Engineer: The target is a phage tail assembly protein, or possibly one domain of it: MARYDHEKLIEGLNNLTGFDFTKAELRVRREGDVMPDITFSKRFQAEIAAIALKESAKVLMTMPISDFAEMCAEVGVFLLRGSAEKKGLHLDNNAEELPSDLESAEA

The starting antibody Fv, numbered sequentially along each chain, is: VH: QVQLVQSGAEVKKPGASVKVSCKASGYTFTDYAIQWVRQAPGQGLEWMGEIFPSVGFAEYTENFKDRVTMTRDTSTSTVYMELSSLRSEDTAVYYCARDKQVSSHYYALDVWGQGTLVTVSS VL: DIQMTQSPSSLSASVGDRVTITCGASENILIAVNWYQQKPGKAPKLLIYGASNLEDGVPSRFSGSGSGTDFTLTISSLQPEDFATYYCQNNLTDELTFGQGTKVEIK

Predicted starting complex, target first:
């Protein structure tokens, strides 16, 4: 597998639940991953991508290293974006900027 | 309509090899992993390994890794399992099964071949 | 490796009886359990996936429950065609381990 489908990955990530997170974590912890925050583990990120893409993580790991690293990074960014939204900072995708009040407070 | 059809029964002597085929039809062959499971007479099910037809990557359990090779031919939608250095305890029915890739959370063996009896006798 | 231990190893029951088969996992596998039915001389058939999800075409008298380490397959009203051996299977890890089987005999 030379590359992965970026659009399919994003669509799949949006359909995942906390069960998918927990299952992926148990899989990688059992295989010896000791990362304190599992969301930074490349092996975990690959498991999440596998669920989202409906592929085996082992198949995904046959990709060239640059494609694999890009895929894992997209998962990592997706998980962080959800955290930012929980803090009440909602970025308007159509506006591409933070609200003026927030920008002033942070300046 | 989804089917896995396996090759016929084999009788082998100890030390020989056997190659069992499993032909898939009724679905996109490269979208699903194929698992191999064997069952000795009167015994339970023993998982042997899996192959991913899209890339040809295969993985085997520790008990079989030195004696088993799984391959596929995408042009005929067929997987093969070859077991070498046969012993009498390898007498079993060998099954191929499609690994259902559930969109949300689960893998399960939803379609099975009819089984191939391999008899190893001196 | 995750070991799956079934109980009982065999049982006899009458048509119409409620039958319960249990499966214990050696460690937490969430709900990653499948159940299969195998009739004599036939390949196994998937009944339940993900502990409780009924495979298409399986009669509604079959049900599954449990999470963590303790799982149950129930046949609410045993029918003559349910004479078979039943297997649970770990599906959390890459090594797909089966329970030893439970033989159900119709009396």
């Amino acid at each position: 597998m030379a590359r992965y489908d970026h659009e399919k990955l994003i669509e799949g990530l949006n359909n995942l639940t906390g069960f998918d997170f927990t299952k992926a974590e148990l899989r990688v912890r059992r295989e010896g991953d000791v990362m304190p925050d599992i969301t930074f583990s490349k092996r975990f990120q690959a498991e999440i991508a596998a669920i989202a893409l409906k592929e085996s993580a082992k198949v995904l790991m046959t990709m060239p290293i640059s494609d694999f690293a890009e895929m894992c990074a997209e998962v990592g960014v997706f998980l962080l974006r959800g955290s930012a939204e929980k803090k009440g900072l909602h970025l308007d995708n159509n506006a591409e900027e933070l609200p003026s009040d927030l920008e002033s407070a942070e300046a | 309509q989804v089917q896995l059809v396996q090759s016929g029964a084999e009788v082998k002597k100890p030390g020989a090899s056997v190659k069992v085929s499993c032909k898939a039809s009724g679905y996109t062959f490269t979208d699903y992993a194929i698992q191999w499971v064997r069952q000795a007479p009167g015994q339970g099910l023993e998982w042997m390994g899996e192959i991913f037809p899209s890339v040809g990557f295969a993985e085997y359990t520790e008990n079989f890794k030195d004696r088993v090779t799984m391959t596929r031919d995408t042009s005929t939608s067929t997987v093969y399992m070859e077991l070498s250095s046969l012993r009498s305890e390898d007498t079993a029915v060998y099954y191929c099964a499609r690994d259902k890739q559930v969109s949300s959370h689960y893998y399960a063996l939803d379609v099975w071949g009819q089984g191939t009896l391999v008899t190893v006798s001196s | 490796d995750i070991q799956m231990t079934q109980s009982p190893s065999s049982l006899s029951a009458s048509v119409g009886d409620r039958v319960t088969i249990t499966c214990g996992a050696s460690e937490n596998i969430l709900i990653a359990v499948n159940w299969y039915q195998q009739k004599p001389g036939k390949a196994p058939k998937l009944l339940i996936y993900g502990a409780s999800n009924l495979e298409d075409g399986v009669p509604s008298r079959f049900s599954g429950s449990g999470s963590g380490t303790d799982f149950t397959l129930t046949i609410s009203s045993l029918q003559p065609e349910d004479f078979a051996t039943y297997y649970c299977q770990n599906n959390l890890t890459d090594e797909l381990t089966f329970g030893q089987g439970t033989k159900v005999e119709i009396k």

Analyst: All structures and outcomes here come from computation, not experiment.

Engineer: In the first trial, does VH F52Y render the binder less effective at binding the target?

Analyst: No; it is predicted to be about equally effective. VH Phe52, in CDR-H2, rests against the target's Ser56 and Val59. Tyrosine keeps that packing and adds a hydrogen bond to Ser56, without evident benefit. The starting design remains the parent sequence, meaning the best so far.

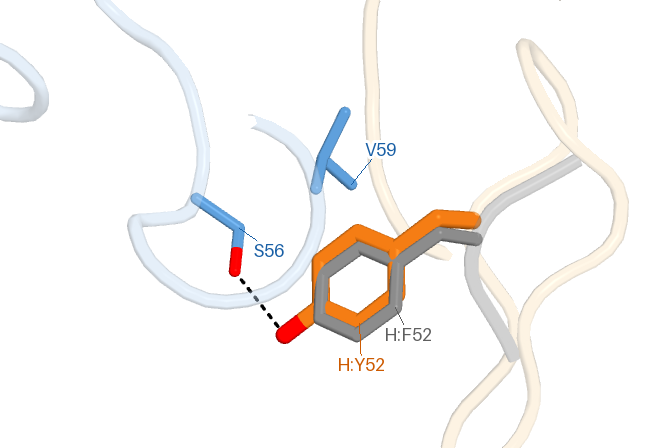
VH F52Y beside target Ser56 and Val59, with the old side chain gray, the new one orange and target residues blue. Here and below, any dashes link polar atoms that lie close in one sampled model; the text follows the consensus of the predictions, so the two can differ.

Engineer: Does VH S54K leave binding intact?

Analyst: Yes, and predicted binding improves. Serine at this CDR-H2 position only grazes the target's Val59. Lysine is long enough to form a salt bridge with target Glu55, which probably explains the gain. The swap joins the parent sequence.

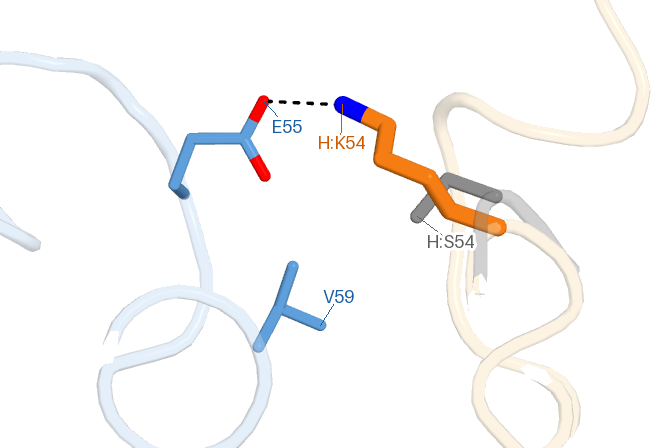
VH S54K with target Glu55 and Val59.

Engineer: Evaluate the effect of VL E27K on affinity for the target.

Analyst: Predicted affinity drops sharply. VL Glu27, in CDR-L1, lies against the target's Arg30 and forms a salt bridge with it. With lysine, the complex cannot be modelled reliably, plausibly because attraction gives way to repulsion between positive charges. Glu27 stays.

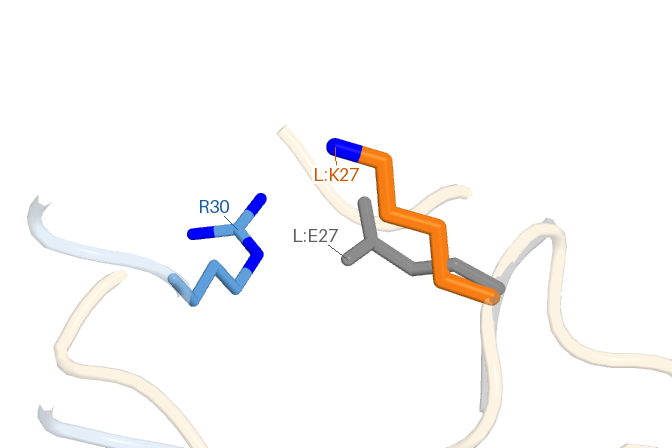
VL E27K, laid onto the parent's pose, with target Arg30.

Engineer: What is your verdict on VH E50F: a help, a hindrance, or neither?

Analyst: A major hindrance, by the prediction. VH Glu50, in CDR-H2, has no consistent target contact in the current parent, although it pairs with target Lys58 in the starting design. Phenylalanine leaves no dependable binding pose. Lost contacts alone don't explain that; a bulky, uncharged ring may fit poorly near the lysine. The swap is dropped.

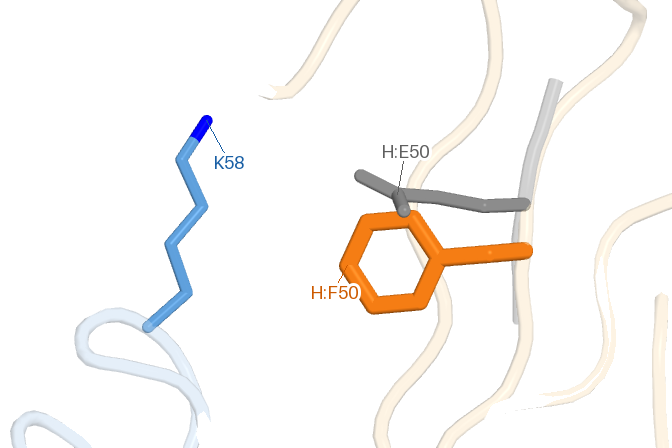
VH E50F with target Lys58.

Engineer: State whether VH F57L is favourable or unfavourable for binding.

Analyst: Favourable, as modelled. Phenylalanine and leucine at this CDR-H2 position both pack against the target's Lys58, whose long hydrocarbon stem suits a nonpolar neighbour. With leucine, the salt bridge from VH Glu50 to Lys58 returns, so the smaller side chain may let the lysine settle better. Leu57 is carried forward.

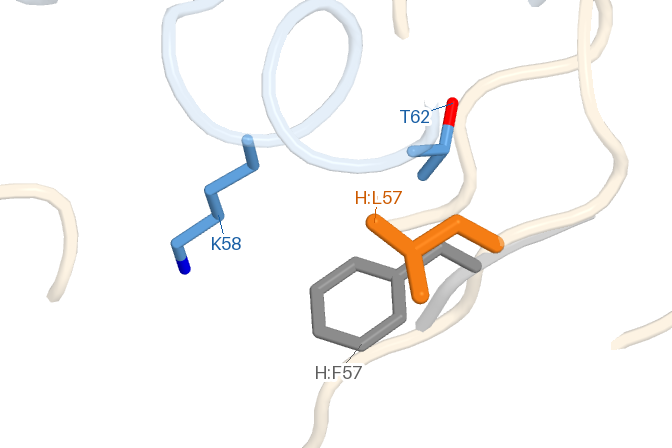
VH F57L with target Lys58 and Thr62.

Engineer: Does VH V55F improve complementarity at the interface?

Analyst: No, predicted binding worsens greatly. VH Val55, in CDR-H2, nestles against the target's Met1 and Val59. Phenylalanine is also hydrophobic, but yields no credible arrangement of the complex, which suggests there is too little room for its ring. Valine stays.

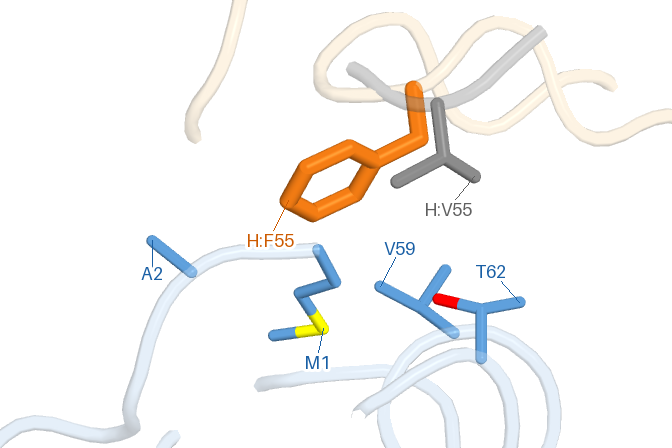
VH V55F with target Met1, Ala2, Val59 and Thr62.

Engineer: Does VL T93E make the binder less effective?

Analyst: Yes, less effective in the prediction. VL Thr93, in CDR-L3, packs against target Arg30. Glutamate forms a salt bridge there instead, and VH His105 gains contact with target Ile51, so the contacts don't readily explain the decline. Since VL Glu27 already pairs with Arg30, another acid may not repay the cost of shedding its water. Threonine is retained.

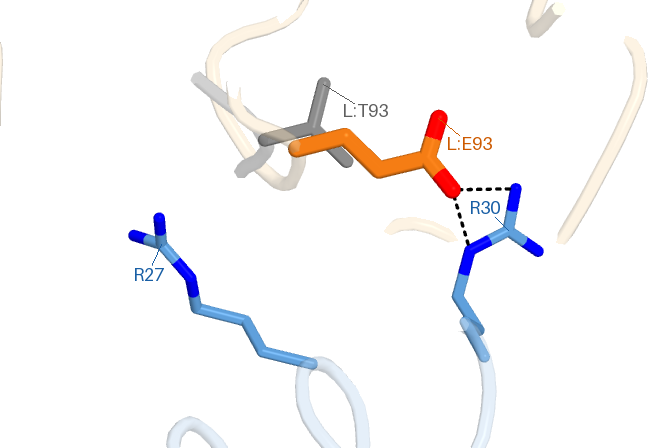
VL T93E with target Arg27 and Arg30.

Engineer: Does VL A32Y leave binding intact?

Analyst: Yes, and it is expected to improve it. Alanine at this CDR-L1 position makes no lasting contact, whereas tyrosine reaches the target's Lys23 and packs against it. VL Leu30 loses touch with Lys23, and VL Ile31 with target Phe19, but the ring apparently more than compensates. Tyr32 enters the parent sequence.

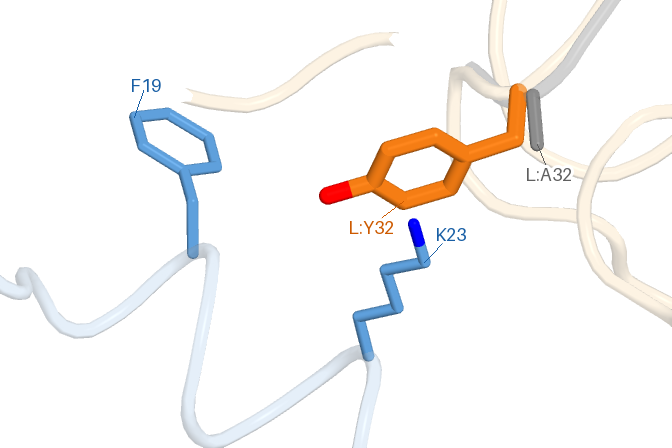
VL A32Y with target Phe19 and Lys23.

Engineer: How does VL D94E affect affinity?

Analyst: Computed affinity decreases. VL Asp94, in CDR-L3, forms salt bridges with the target's Arg27 and Lys58 and packs against the latter. Glutamate preserves these, but its longer side chain comes close to target Glu47, a like charge that may repel it. VH Phe52 also loses contact with Lys58, while VL Ile31 regains Phe19. Aspartate stays.

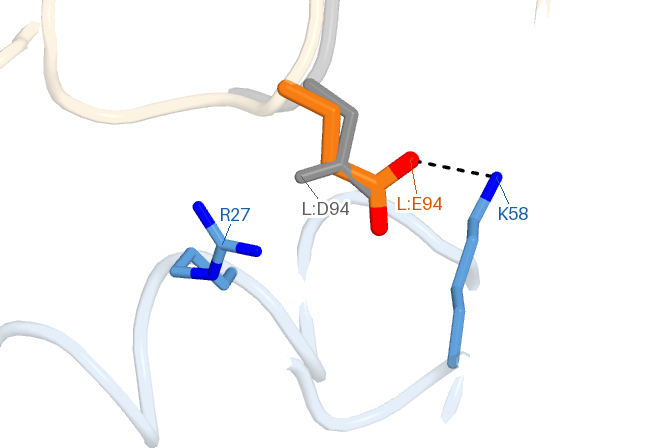
VL D94E with target Arg27 and Lys58.

Engineer: Is VL D94L a help, a hindrance, or neither?

Analyst: A severe predicted hindrance. Leucine is branched much like aspartate, but cannot form its salt bridges to target Arg27 and Lys58, and the model finds no convincing way to dock the variant. Shape without charge seems insufficient, so the parent is unchanged.

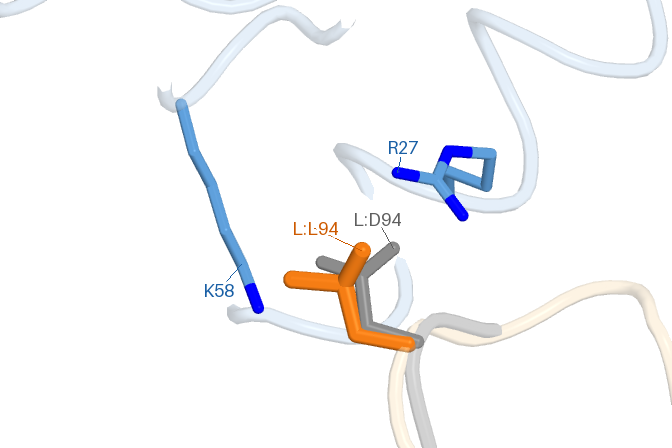
VL D94L, laid onto the parent's pose, with target Arg27 and Lys58.

Engineer: Is VL D94G favourable or unfavourable?

Analyst: Strongly unfavourable in the model. Glycine has no side chain to offer target Arg27 and Lys58, and the position stops making consistent contact. VL Leu92 picks up packing against target Lys23, evidently a poor substitute. Removing bulk fails as well, which points to the acid itself being needed. Asp94 remains.

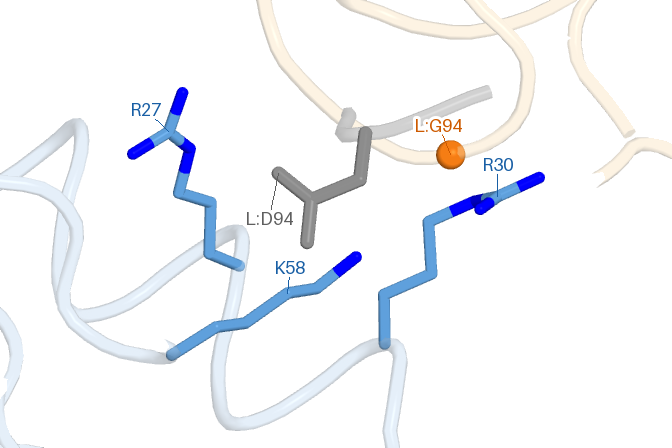
VL D94G with target Arg27, Arg30 and Lys58.

Engineer: Does VL Y32R improve complementarity?

Analyst: No, modelled binding becomes much worse. Tyrosine packs against the target's Lys23, while the arginine variant has no trustworthy pose. Arginine would put a positive charge beside that lysine, and repulsion could explain why it does so badly where even alanine is tolerated. Tyrosine is kept.

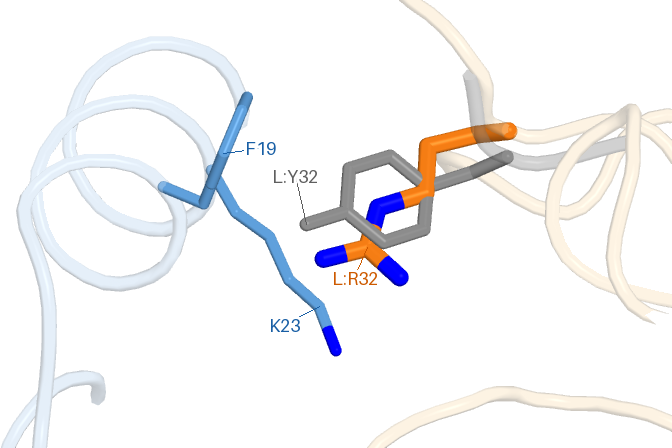
VL Y32R with target Phe19 and Lys23.

Engineer: Does VL E27D render the binder less effective?

Analyst: No; the prediction is about the same. Aspartate, though shorter, keeps the salt bridge to target Arg30. Together with the lysine trial, this suggests that charge matters more than length here. With nothing gained, the parent keeps glutamate.

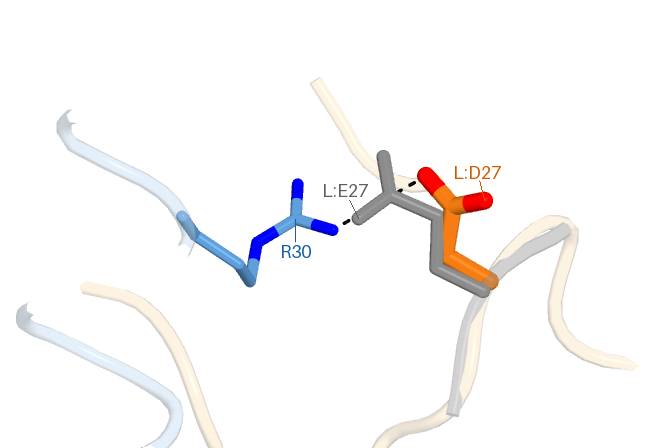
VL E27D with target Arg30.

Engineer: Does VL L30W leave binding intact?

Analyst: No, it impairs predicted binding. VL Leu30, in CDR-L1, packs against Thr22 and Leu26 on a target helix. Tryptophan keeps Thr22 but trades Leu26 for Phe19. VH His105 and VL Ile31 also gain contact with Phe19, while VH Phe52 loses target Lys58. The large ring may shift the fit at the expense of better contacts. Leucine stays.

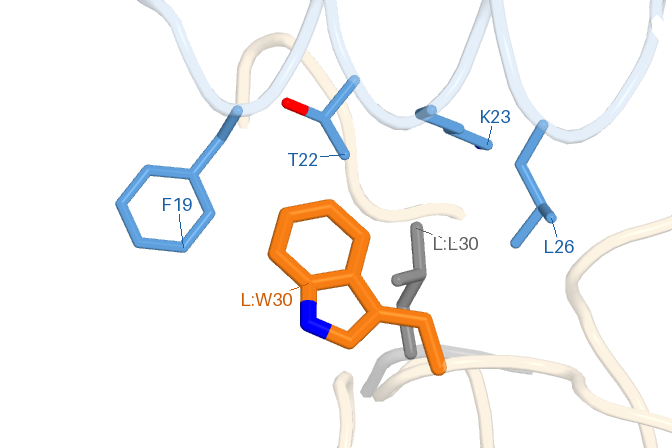
VL L30W with target Phe19, Thr22, Lys23 and Leu26.

Engineer: Evaluate the effect of VL D94H on affinity.

Analyst: Expected affinity falls steeply. Histidine only brushes the target's Arg27, Ser56 and Lys58, with none of aspartate's salt bridges. VH Glu50 and Phe52 also lose their hold on Lys58, although VL Ile31 regains target Phe19. Asp94 may therefore help position Lys58 for the other chain, and it stays.

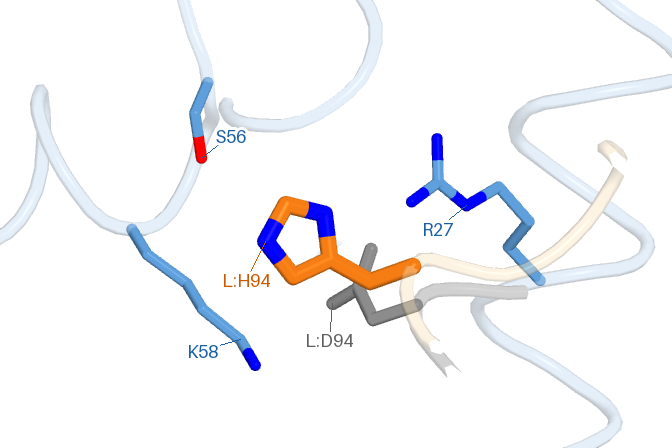
VL D94H with target Arg27, Ser56 and Lys58.

Engineer: What is your verdict on VH Q101R+S104Y+Y107D?

Analyst: A help, according to the prediction. All three swaps lie in CDR-H3. Gln101 packs against target Lys54; arginine keeps that contact and adds hydrogen bonds to the target backbone at Ala50, Ile51 and Glu55. Ser104 has no regular partner, whereas tyrosine lies against target Gly12, Asn15, Leu16, Ala52 and Lys54. Tyr107 merely skims target Lys23, Lys54 and Glu55, while aspartate forms a salt bridge with Lys23.

Nearby, VL Leu30 regains Lys23, and VL Tyr32 gains a hydrogen bond to the backbone of target Phe19. Each swap looks chemically suitable, but they arrive together, so none can be credited individually. All three join the parent sequence.

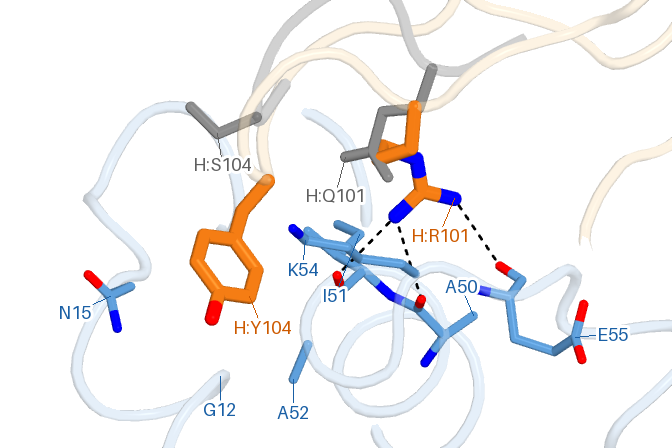
VH Q101R+S104Y with target Gly12, Asn15, Ala50, Ile51, Ala52, Lys54 and Glu55.

Engineer: State whether VH F52N is favourable or unfavourable.

Analyst: Neither; it looks neutral in the model. Phe52 packs against target Ser56, Lys58 and Val59, and asparagine retains only Val59. VH Leu57 gains contact with Val59, perhaps compensating, while VH Glu50 loses its salt bridge to Lys58. An aromatic ring seems dispensable at position 52, but the parent keeps phenylalanine.

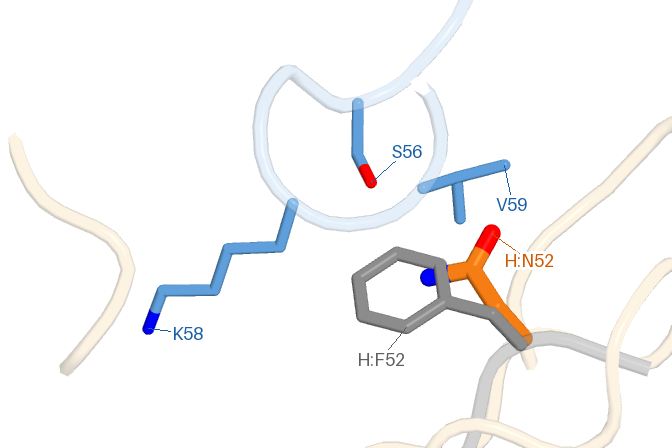
VH F52N with target Ser56, Lys58 and Val59.

Engineer: Which design comes out best overall?

Analyst: The one carrying VH S54K+F57L+Q101R+S104Y+Y107D and VL A32Y. Its interface is modelled with confidence, and its predicted binding is far better than the starting design's. Its sequence is: VH: QVQLVQSGAEVKKPGASVKVSCKASGYTFTDYAIQWVRQAPGQGLEWMGEIFPKVGLAEYTENFKDRVTMTRDTSTSTVYMELSSLRSEDTAVYYCARDKRVSYHYDALDVWGQGTLVTVSS VL: DIQMTQSPSSLSASVGDRVTITCGASENILIYVNWYQQKPGKAPKLLIYGASNLEDGVPSRFSGSGSGTDFTLTISSLQPEDFATYYCQNNLTDELTFGQGTKVEIK

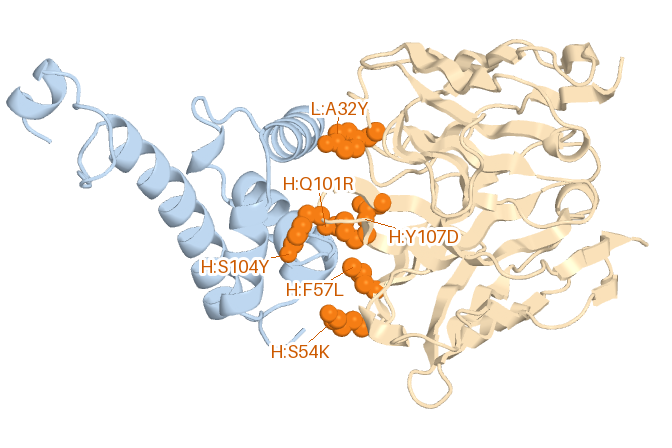
The whole final complex, with the target pale blue, the binder pale orange and side chains that differ from the start as orange spheres.

Engineer: What does this target want from a binder?

Analyst: The predictions favour acids facing its basic side chains. Target Arg27 and Lys58 pair with VL Asp94, where aspartate beats every alternative tried, and Lys58 also draws on VH Glu50 and Glu59. Target Arg30 takes either acid at VL 27. Target Glu55 calls for the reverse charge, supplied by VH Lys54.

Around these pairs, the models favour moderately sized side chains: VH Val55 against target Met1 and Val59, VH Leu57 against Lys58, VL Leu30 against Thr22 and Leu26, and VL Thr93 against Arg30. A ring pays off at VL 32, beside target Lys23, while VH 52 is tolerant. In CDR-H3, Arg101, Tyr104 and Asp107 are favoured as a set, providing backbone hydrogen bonds, broad packing and a salt bridge.

The predictions argue against positive charge at VL 27 or 32, large rings at VH 50, VH 55 or VL 30, glutamate at VL 93, and lengthening or removing the acid at VL 94.